A minibinder for a bacterial cupin type-2 domain-containing protein

The target is a cupin type-2 domain-containing protein from bacteria, or possibly one domain of it: MKIGNYFCIVVWALVCQPTAFALETSAAVKASVILKADTSWDGKPIIYPEGKPEITGLIIEIVPGGETGWHSHPVSSFGLVLEGELEVQLKSGTFKRLKAGEALAEVINTPHNGRNLGSVPVKLVVFYAGAVGQKLTVTEHAE

The starting design is an 84-residue minibinder: SSEEELRKVLIKKLLELAEEVKGENIVASNSLRVLAQLGKDGLTVDKVMNNFIEYIKQGTPKEREVLMKIFEKVVAELEKAEAQ

Predicted complex (target, then binder):
């Protein structure tokens, strides 16, 4: 090995050495990262709420061909698809597809619509990171 | 204007083809209906067609096969309408 190649390899290894894994596994425990984000999937910053914390969790089921309708969230929320394939679309047309086992950090204060374009039910869990008394969802149509 | 006319042609063709392929591939059919709705919601022809391309890129092999055939038909219809 030439001296230049050896030096670059050593420096790369020292600088590019992976940090400790976020979660460790063992013979009895297996863990894998499904979400690591400091932005929502549209690229905007995630902000933790001020005030008294209140987490709300939902199980959402969308029938084949169904949709949530256009809505927005004033709070950060995090979803994991359990079954089927979810499509989330913005008014711009930009969309994201999530298969079972995939997670996202949802957009904040941005209209979006969740759709099931397939033939099997979509099931997902969503956790809202809100504050006591804070509205979690705003629909395009007033009640 | 020609943009509004092309958008109307695009919407009509997408809905027609969505119905035709419903029995062959429901995801492709529903994707076409979403694309038509984007046009109805005011997106330009270019933006709708870019989303169509994205559906093709992210589709399964079966979905891609169906959507590519439809894409060719849609482009032909738009070219025909643009020539008028």
């Amino acid at each position: 090995m030439k001296i230049g190649n050896y030096f670059c390899i050593v420096v790369w290894a020292l600088v590019c050495q992976p940090t400790a894994f976020a979660l460790e596994t063992s013979a009895a425990v297996k863990a894998s990262v499904i979400l690591k984000a400091d932005t929502s999937w549209d690229g905007k910053p995630i902000i933790y709420p001020e005030g008294k914390p209140e987490i709300t969790g939902l199980i959402i089921e969308i029938v084949p061909g169904g949709e949530t309708g256009w809505h927005s969230h004033p709070v950060s929320s995090f979803g994991l698809v359990l079954e089927g394939e979810l499509e989330v679309q913005l008014k711009s047309g930009t969309f994201k597809r999530l298969k079972a086992g995939e997670a996202l950090a949802e957009v904040i204060n941005t209209p979006h619509n969740g759709r099931n374009l397939g033939s099997v039910p979509v099931k997902l869990v969503v956790f809202y990171a809100g504050a006591v008394g804070q509205k979690l969802t705003v629909t395009e149509h007033a009640e | 204007s020609s943009e509004e006319e092309l958008r109307k042609v695009l919407i009509k063709k997408l809905l027609e083809l969505a119905e035709e392929v419903k029995g062959e591939n429901i995801v492709a059919s529903n994707s076409l209906r979403v694309l038509a709705q984007l046009g109805k919601d005011g997106l330009t022809v270019d933006k709708v067609m870019n989303n169509f391309i994205e559906y093709i890129k992210q589709g399964t092999p079966k979905e891609r096969e169906v959507l590519m055939k439809i894409f060719e038909k849609v482009v032909a219809e738009l070219e025909k309408a643009e020539a008028q």

Every structure and binding outcome described here comes from computational prediction, and none has been measured.

The first variant carries V34E in the binder's second helix, a mutation predicted to weaken binding greatly. Val34 rests against the target's Arg115, and with glutamate in its place the binder can no longer be positioned reliably. Although an acid might seem a natural partner for arginine, the result suggests that this spot suits a compact nonpolar group. The starting design is kept.

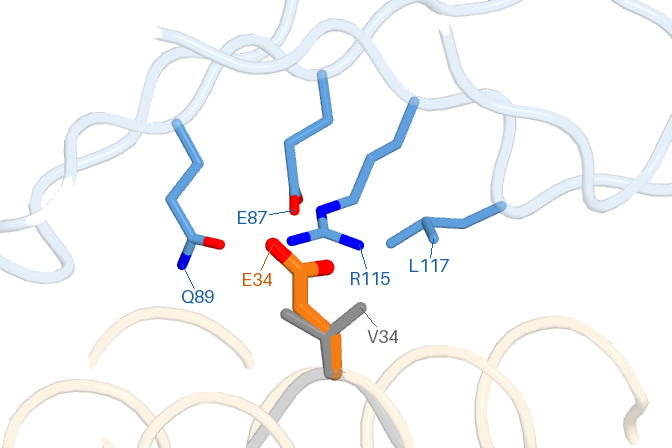
V34E, laid onto the earlier design's pose, with the old side chain in gray, the new one in orange and the target's Glu87, Gln89, Arg115 and Leu117 in blue. These views use one predicted model apiece and draw its polar contacts as dashes; some don't hold up in repeat predictions, and the text doesn't count them.

As for E63D, in the fourth helix, the binder is predicted to end up binding worse. Glu63 forms a salt bridge with the target's Arg97, whereas the aspartate variant has no dependable placement. Aspartate has the same charge but is one methylene shorter, so reach probably matters to this ion pair. Glu63 stays.

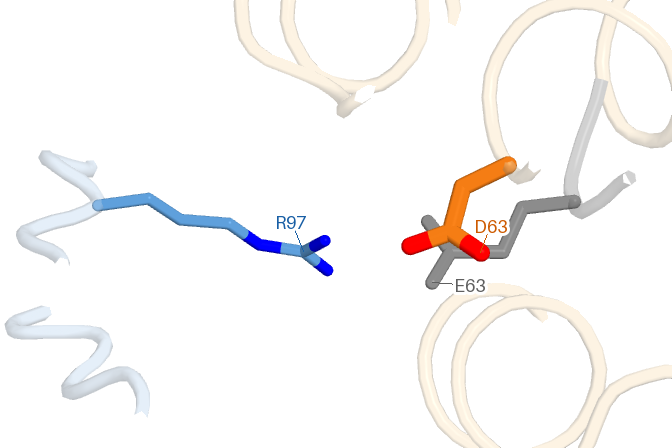
E63D beside the target's Arg97.

Given Y55F/E63G, binding is expected to be sharply diminished. Tyr55, in the binder's third helix, hydrogen-bonds to the target's Glu87 and lies against its Phe95 and Arg97. Phenylalanine lacks the bonding hydroxyl, while glycine at 63 removes the acid that pairs with Arg97 and may loosen the helix. No convincing complex emerges, and the variant is dropped without showing which loss matters more.

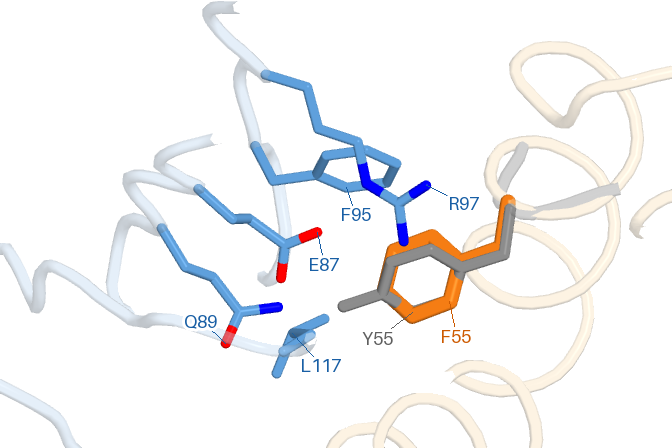
Y55F, laid onto the earlier pose, among the target's Glu87, Gln89, Phe95, Arg97 and Leu117.

The single mutation Y55R in the binder is predicted to strengthen binding greatly. Arginine turns the hydrogen bond with the target's Glu87 into a salt bridge and still lies against its Phe95. The new ion pair plausibly outweighs the cost of bringing a positive charge near the target's Arg97. The binder's Asn51 also adjusts, exchanging simple contact with the target's Gly93 for a hydrogen bond to its backbone and touching Phe95. This variant becomes the best design so far.

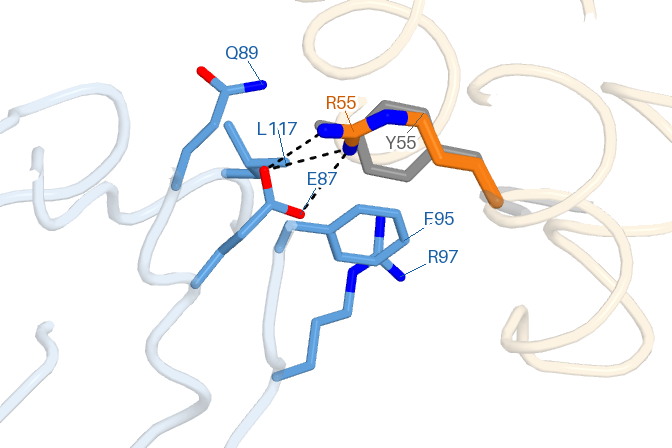
Y55R with the target's Glu87, Gln89, Phe95, Arg97 and Leu117.

With V34L/G59N, the binder ends up binding far worse in the prediction. Leucine keeps the nonpolar character of Val34 but adds bulk beside the target's Arg115. Gly59, in a binder loop, only grazes the target's Arg97, though it may permit a turn that asparagine makes less easily. The variant has no trustworthy bound arrangement, so neither explanation can be singled out, and both mutations are discarded.

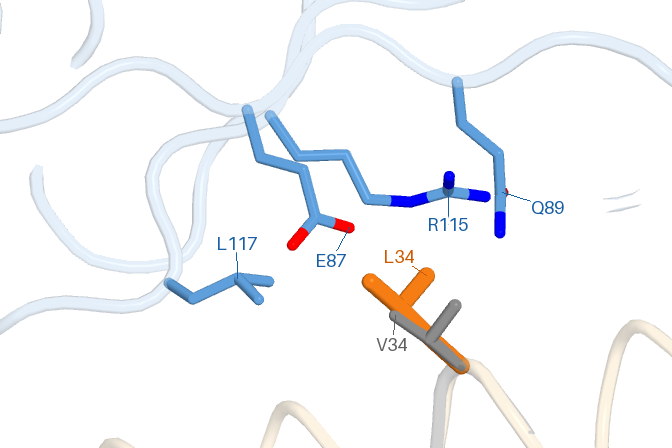
V34L, laid onto the earlier pose, near the target's Glu87, Gln89, Arg115 and Leu117.

Given N30S/L43A, the expectation is much poorer binding. Asn30, in the second helix, touches the target's Leu117 and hydrogen-bonds to its backbone; the shorter serine keeps only the touch. Alanine at loop position 43 gives up leucine's faint contact with the target's Lys91, Ser92 and Gly93. The binder's Lys47 gains a hydrogen bond to the Ser92 backbone, apparently too little to compensate. Either mutation may be responsible, and neither is kept.

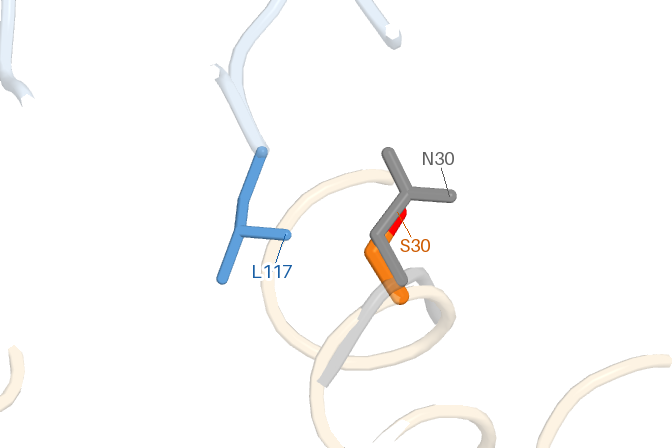
N30S beside the target's Leu117.

The pair L43H/Q58A in the binder strengthens predicted binding. Where leucine merely brushes the target, His43 hydrogen-bonds to the backbone of the target's Lys91 and settles against its Ser92. In the third helix, Ala58 preserves glutamine's contact with the target's Phe95. The new hydrogen bond is an attractive explanation, although alanine's preference for helices could also contribute. Both mutations join Y55R in the best design so far.

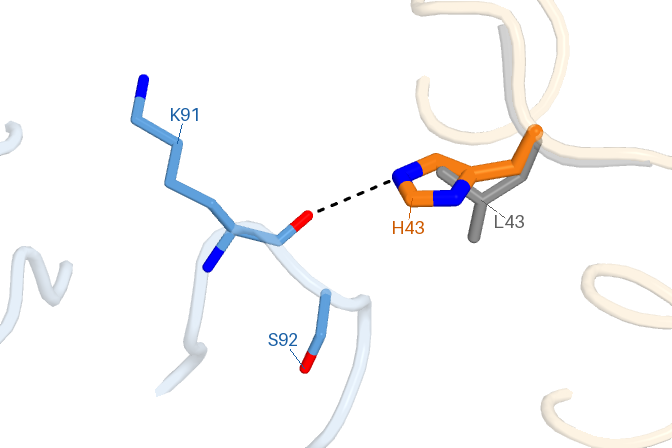
L43H with the target's Lys91 and Ser92, the old binder laid onto the new pose.

As for E65A, the binder is computed to bind about as well as before. Neither glutamate nor alanine at this position in the fourth helix makes a lasting contact with the target, which is consistent with the neutral result. The mutation is not carried forward.

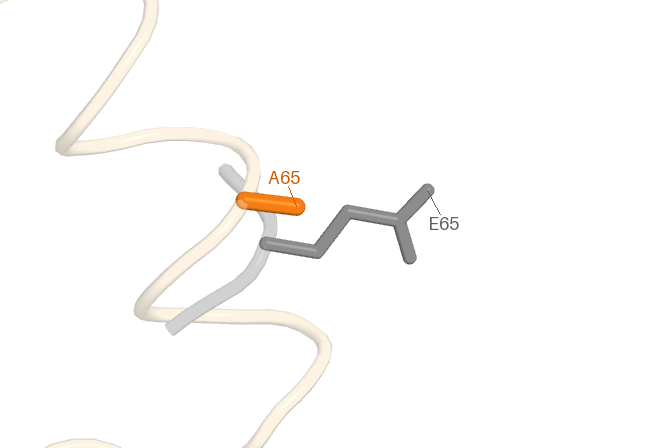
E65A, with no target residue near enough to be drawn.

Given N30Y/E72V, modelled binding is greatly diminished. Tyrosine replaces the small amide that bonds to the backbone of the target's Leu117 with a rigid ring, which may be unable to reproduce that geometry. Glu72, in the binder's fourth helix, touches the target's Phe7 before the change, and valine is less at home in a helix. The new complex is too uncertain to reveal either mutation's part, and the variant is set aside.

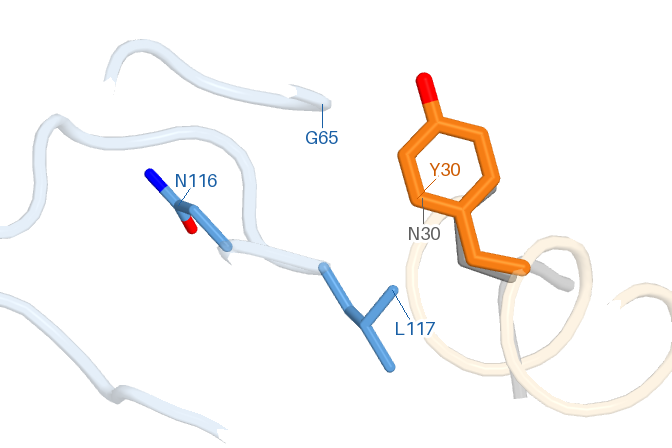
N30Y near the target's Gly65, Asn116 and Leu117.

The double mutation E16K/T60S in the binder is predicted to strengthen binding. Position 16 lies in the first helix and position 60 in a loop, and neither engages the target consistently before or after the change. The contacts therefore do not explain the gain. Both mutations are carried into the best design so far.

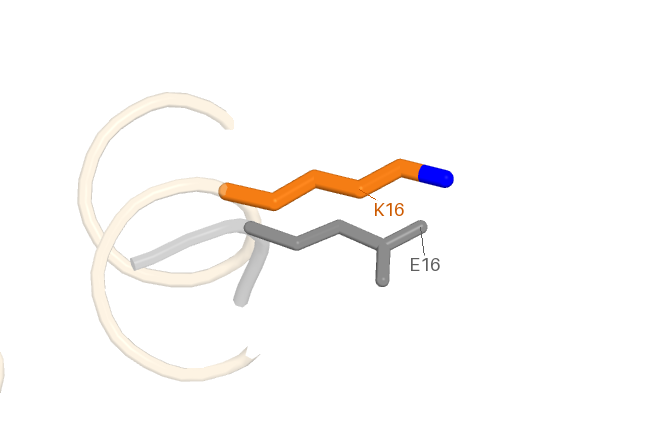
E16K, with no target residue close enough to be shown.

With H43Q/N51T, the binder is expected to end up binding much worse. Gln43 retains the hydrogen bond to the backbone of the target's Lys91 but loses histidine's contact with its Ser92. Thr51, in the third helix, lies against the target's Gly93 and Phe95 without making asparagine's hydrogen bond to the Gly93 backbone. Both losses fall on the same short stretch of the target, and either could account for the decline. His43 and Asn51 stay.

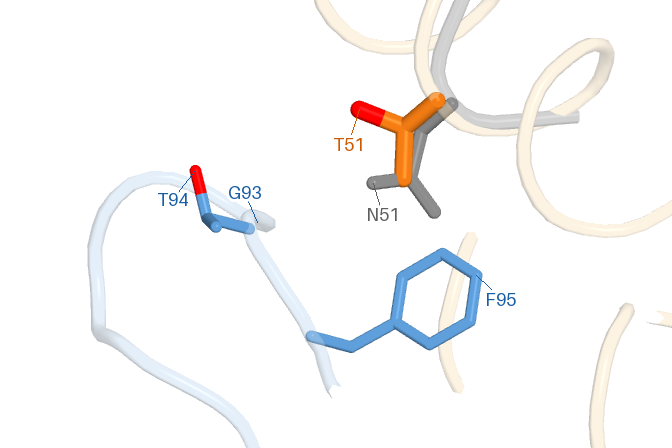
N51T alongside the target's Gly93, Thr94 and Phe95.

Given L38V/E63L, the prediction is for far weaker binding. Shortening Leu38 in the second helix leaves little contact with the target's Gly93, and uncharged Leu63 cannot form the salt bridge with its Arg97. The binder shifts, so that its Ser31 no longer bonds to Arg97 and its Val34 leaves the target's Arg115. New contacts from the binder's Lys47 and Asn51, to the target's Ser92 backbone and Phe95 respectively, appear not to make up the difference. The pair is rejected.

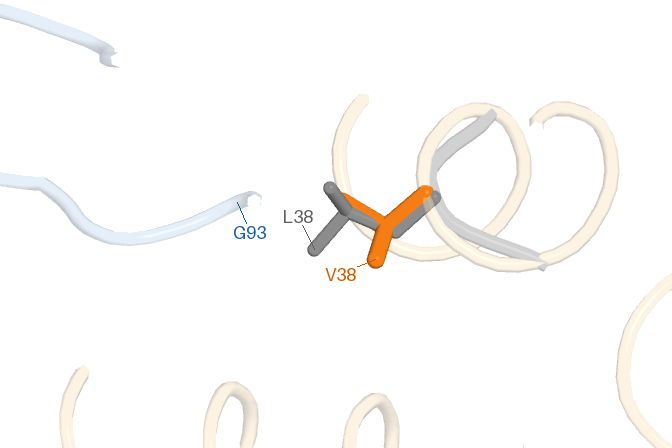
L38V beside the target's Gly93, the old binder laid onto the new pose.

The mutation S31W in the binder's second helix severely weakens predicted binding. Serine's hydrogen bond to the target's Arg97 gives way to a large ring pressed against Arg97 and Leu117. The binder moves, probably to make room, and its Ile26, Val27 and Val34 lose their respective contacts with the target's Gly118, Leu117 and Arg115. Val34 now meets Leu117 and the binder's Ala58 backbone bonds to Arg97, but its Glu63 approaches the like charge of the target's Glu85. Serine is retained.

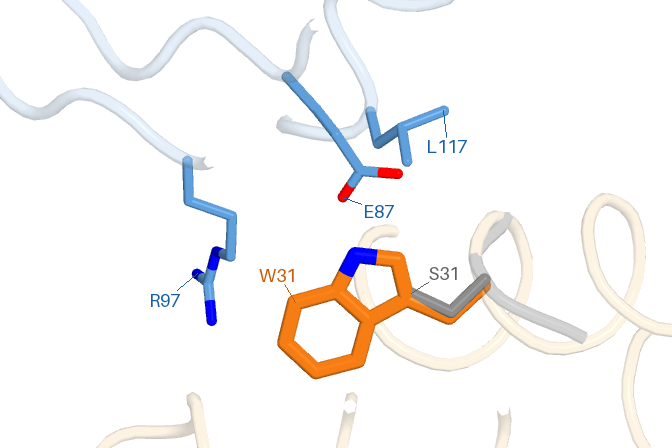
S31W with the target's Glu87, Arg97 and Leu117.

As for N30Q/N51W, the modelled binder ends up binding far worse. Both asparagines hydrogen-bond to the target's backbone, Asn30 at Leu117 and Asn51 at Gly93. Glutamine carries the amide one carbon farther out, and tryptophan replaces it with a bulky ring system. Either could upset a bond that depends on distance and angle, but no reliable complex is available to show this. Neither mutation is adopted.

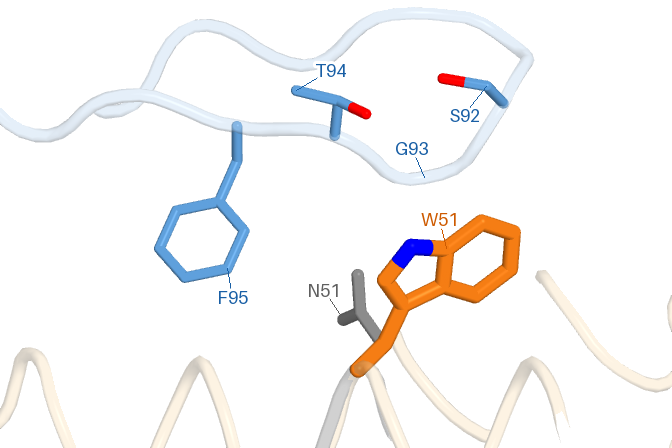
N51W, laid onto the earlier pose, by the target's Ser92, Gly93, Thr94 and Phe95.

Given N30Y/A58G, binding is expected to be much reduced. Glycine removes the methyl group with which Ala58 can meet the target's Phe95, and tyrosine again replaces the amide bonded to the target's Leu117 backbone. The binder finds no well-defined position, and the variant is dropped. Two similar results cast suspicion on Tyr30, although neither tests it alone.

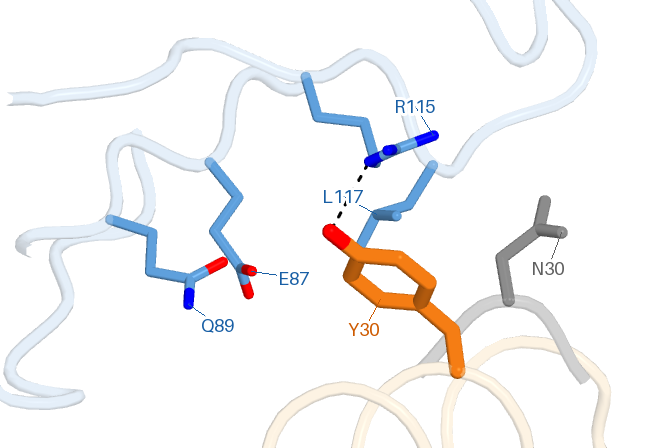
N30Y with the target's Glu87, Gln89, Arg115 and Leu117.

The combination S31D/E54Y in the binder is computed to weaken binding greatly. Asp31 converts serine's hydrogen bond with the target's Arg97 into a salt bridge, but it also sits near the target's negatively charged Glu87. In the third helix, Tyr54 rests on the target's Phe95 as glutamate does, and the binder's Asn51 picks up contact with that ring. Repulsion from Glu87 is a plausible cause, though a cost from the tyrosine cannot be excluded. Both are left behind.

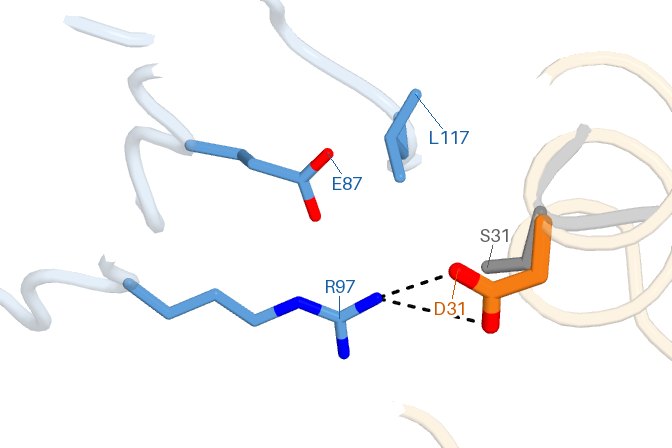
S31D near the target's Glu87, Arg97 and Leu117, the old binder laid onto the new pose.

With V27N/N30R, the binder is predicted to bind about as well as before. Asn27 only skims the target's Leu117, Gly118 and Ser119, giving up valine's nonpolar contact with Leu117. Arg30 keeps the hydrogen bond to the Leu117 backbone, adds one to that of Gly118, and lies against the target's Gly65 and Leu117. The binder shifts, and its Ile26 parts from Gly118. Gains and losses may cancel, and position 30 can evidently hold a long side chain in this setting. The best design so far is unchanged.

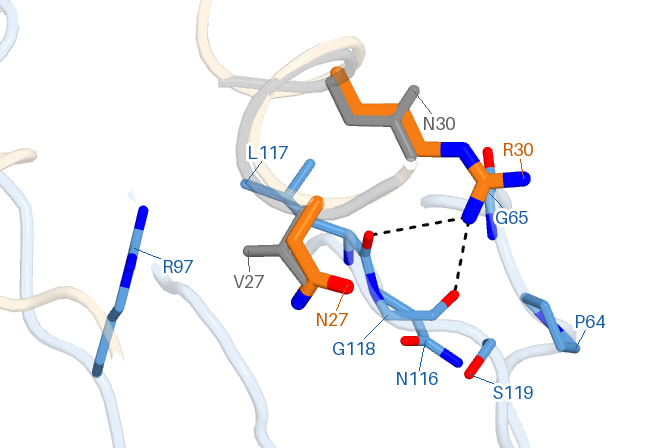
V27N/N30R among target residues including Gly65, Leu117, Gly118 and Ser119.

Given R55S, predicted binding falls steeply. Serine has neither the charge to form arginine's salt bridge with the target's Glu87 nor, presumably, the length to reach its Phe95, and the binder can no longer be placed with any certainty. This supports the inference that position 55 needs both reach and a partner for Glu87. Arg55 stays.

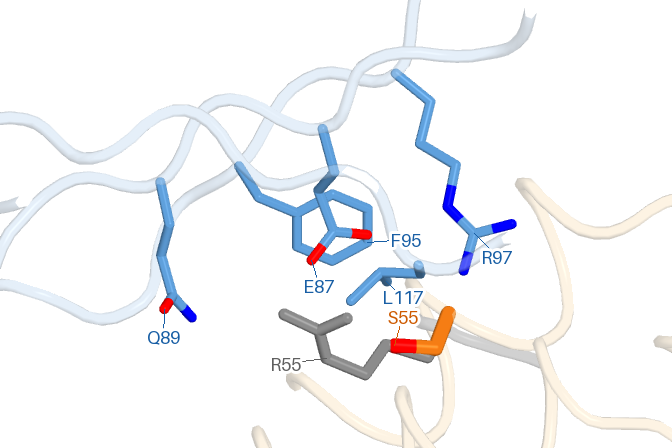
R55S with the target's Glu87, Gln89, Phe95, Arg97 and Leu117.

The best design overall carries E16K/L43H/Y55R/Q58A/T60S. It is predicted to bind far better than the starting design, and its interface is modelled with confidence.

Its sequence is: SSEEELRKVLIKKLLKLAEEVKGENIVASNSLRVLAQLGKDGHTVDKVMNNFIERIKAGSPKEREVLMKIFEKVVAELEKAEAQ

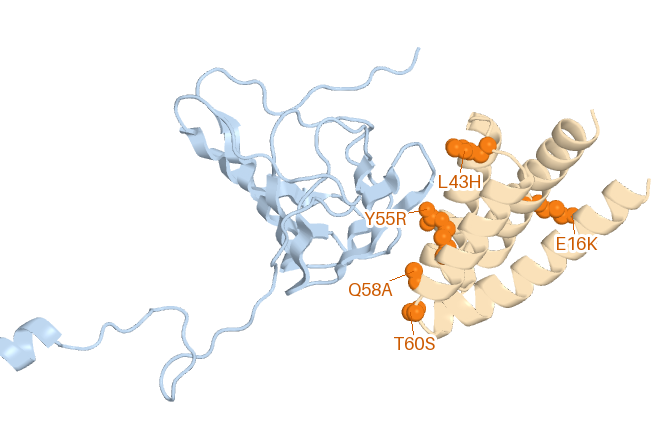
The whole final complex, with the target in pale blue, the binder in pale orange and the side chains that differ from the start as orange spheres.

The predictions favor a binder that complements the neighboring charges on the target's strands. Arginine at binder position 55 pairs with the target's Glu87, while glutamate at 63 and a small, neutral serine at 31 engage its Arg97. Around these, the binder's Glu54, Arg55 and Ala58 cover the target's Phe95, and its nonpolar Ile26, Val27, Val34 and Leu38 meet the target's Gly118, Leu117, Arg115 and Gly93, respectively. The favored designs also hydrogen-bond to the target's backbone: binder His43 to Lys91, Asn51 to Gly93 and Asn30 to Leu117, with arginine at 30 tolerated alongside V27N. The evidence for these backbone bonds comes from paired mutations and is less direct.

The predictions argue against serine at 55, a shorter acid at 63, a bulky ring at 31 and an acid at 34. With less certainty, they also disfavor an acid at 31, extra bulk at 34, an uncharged residue at 63, and replacements at 30 or 51 that give up the backbone bonds. A new contact appears to be of little value when it costs the binder those it already has.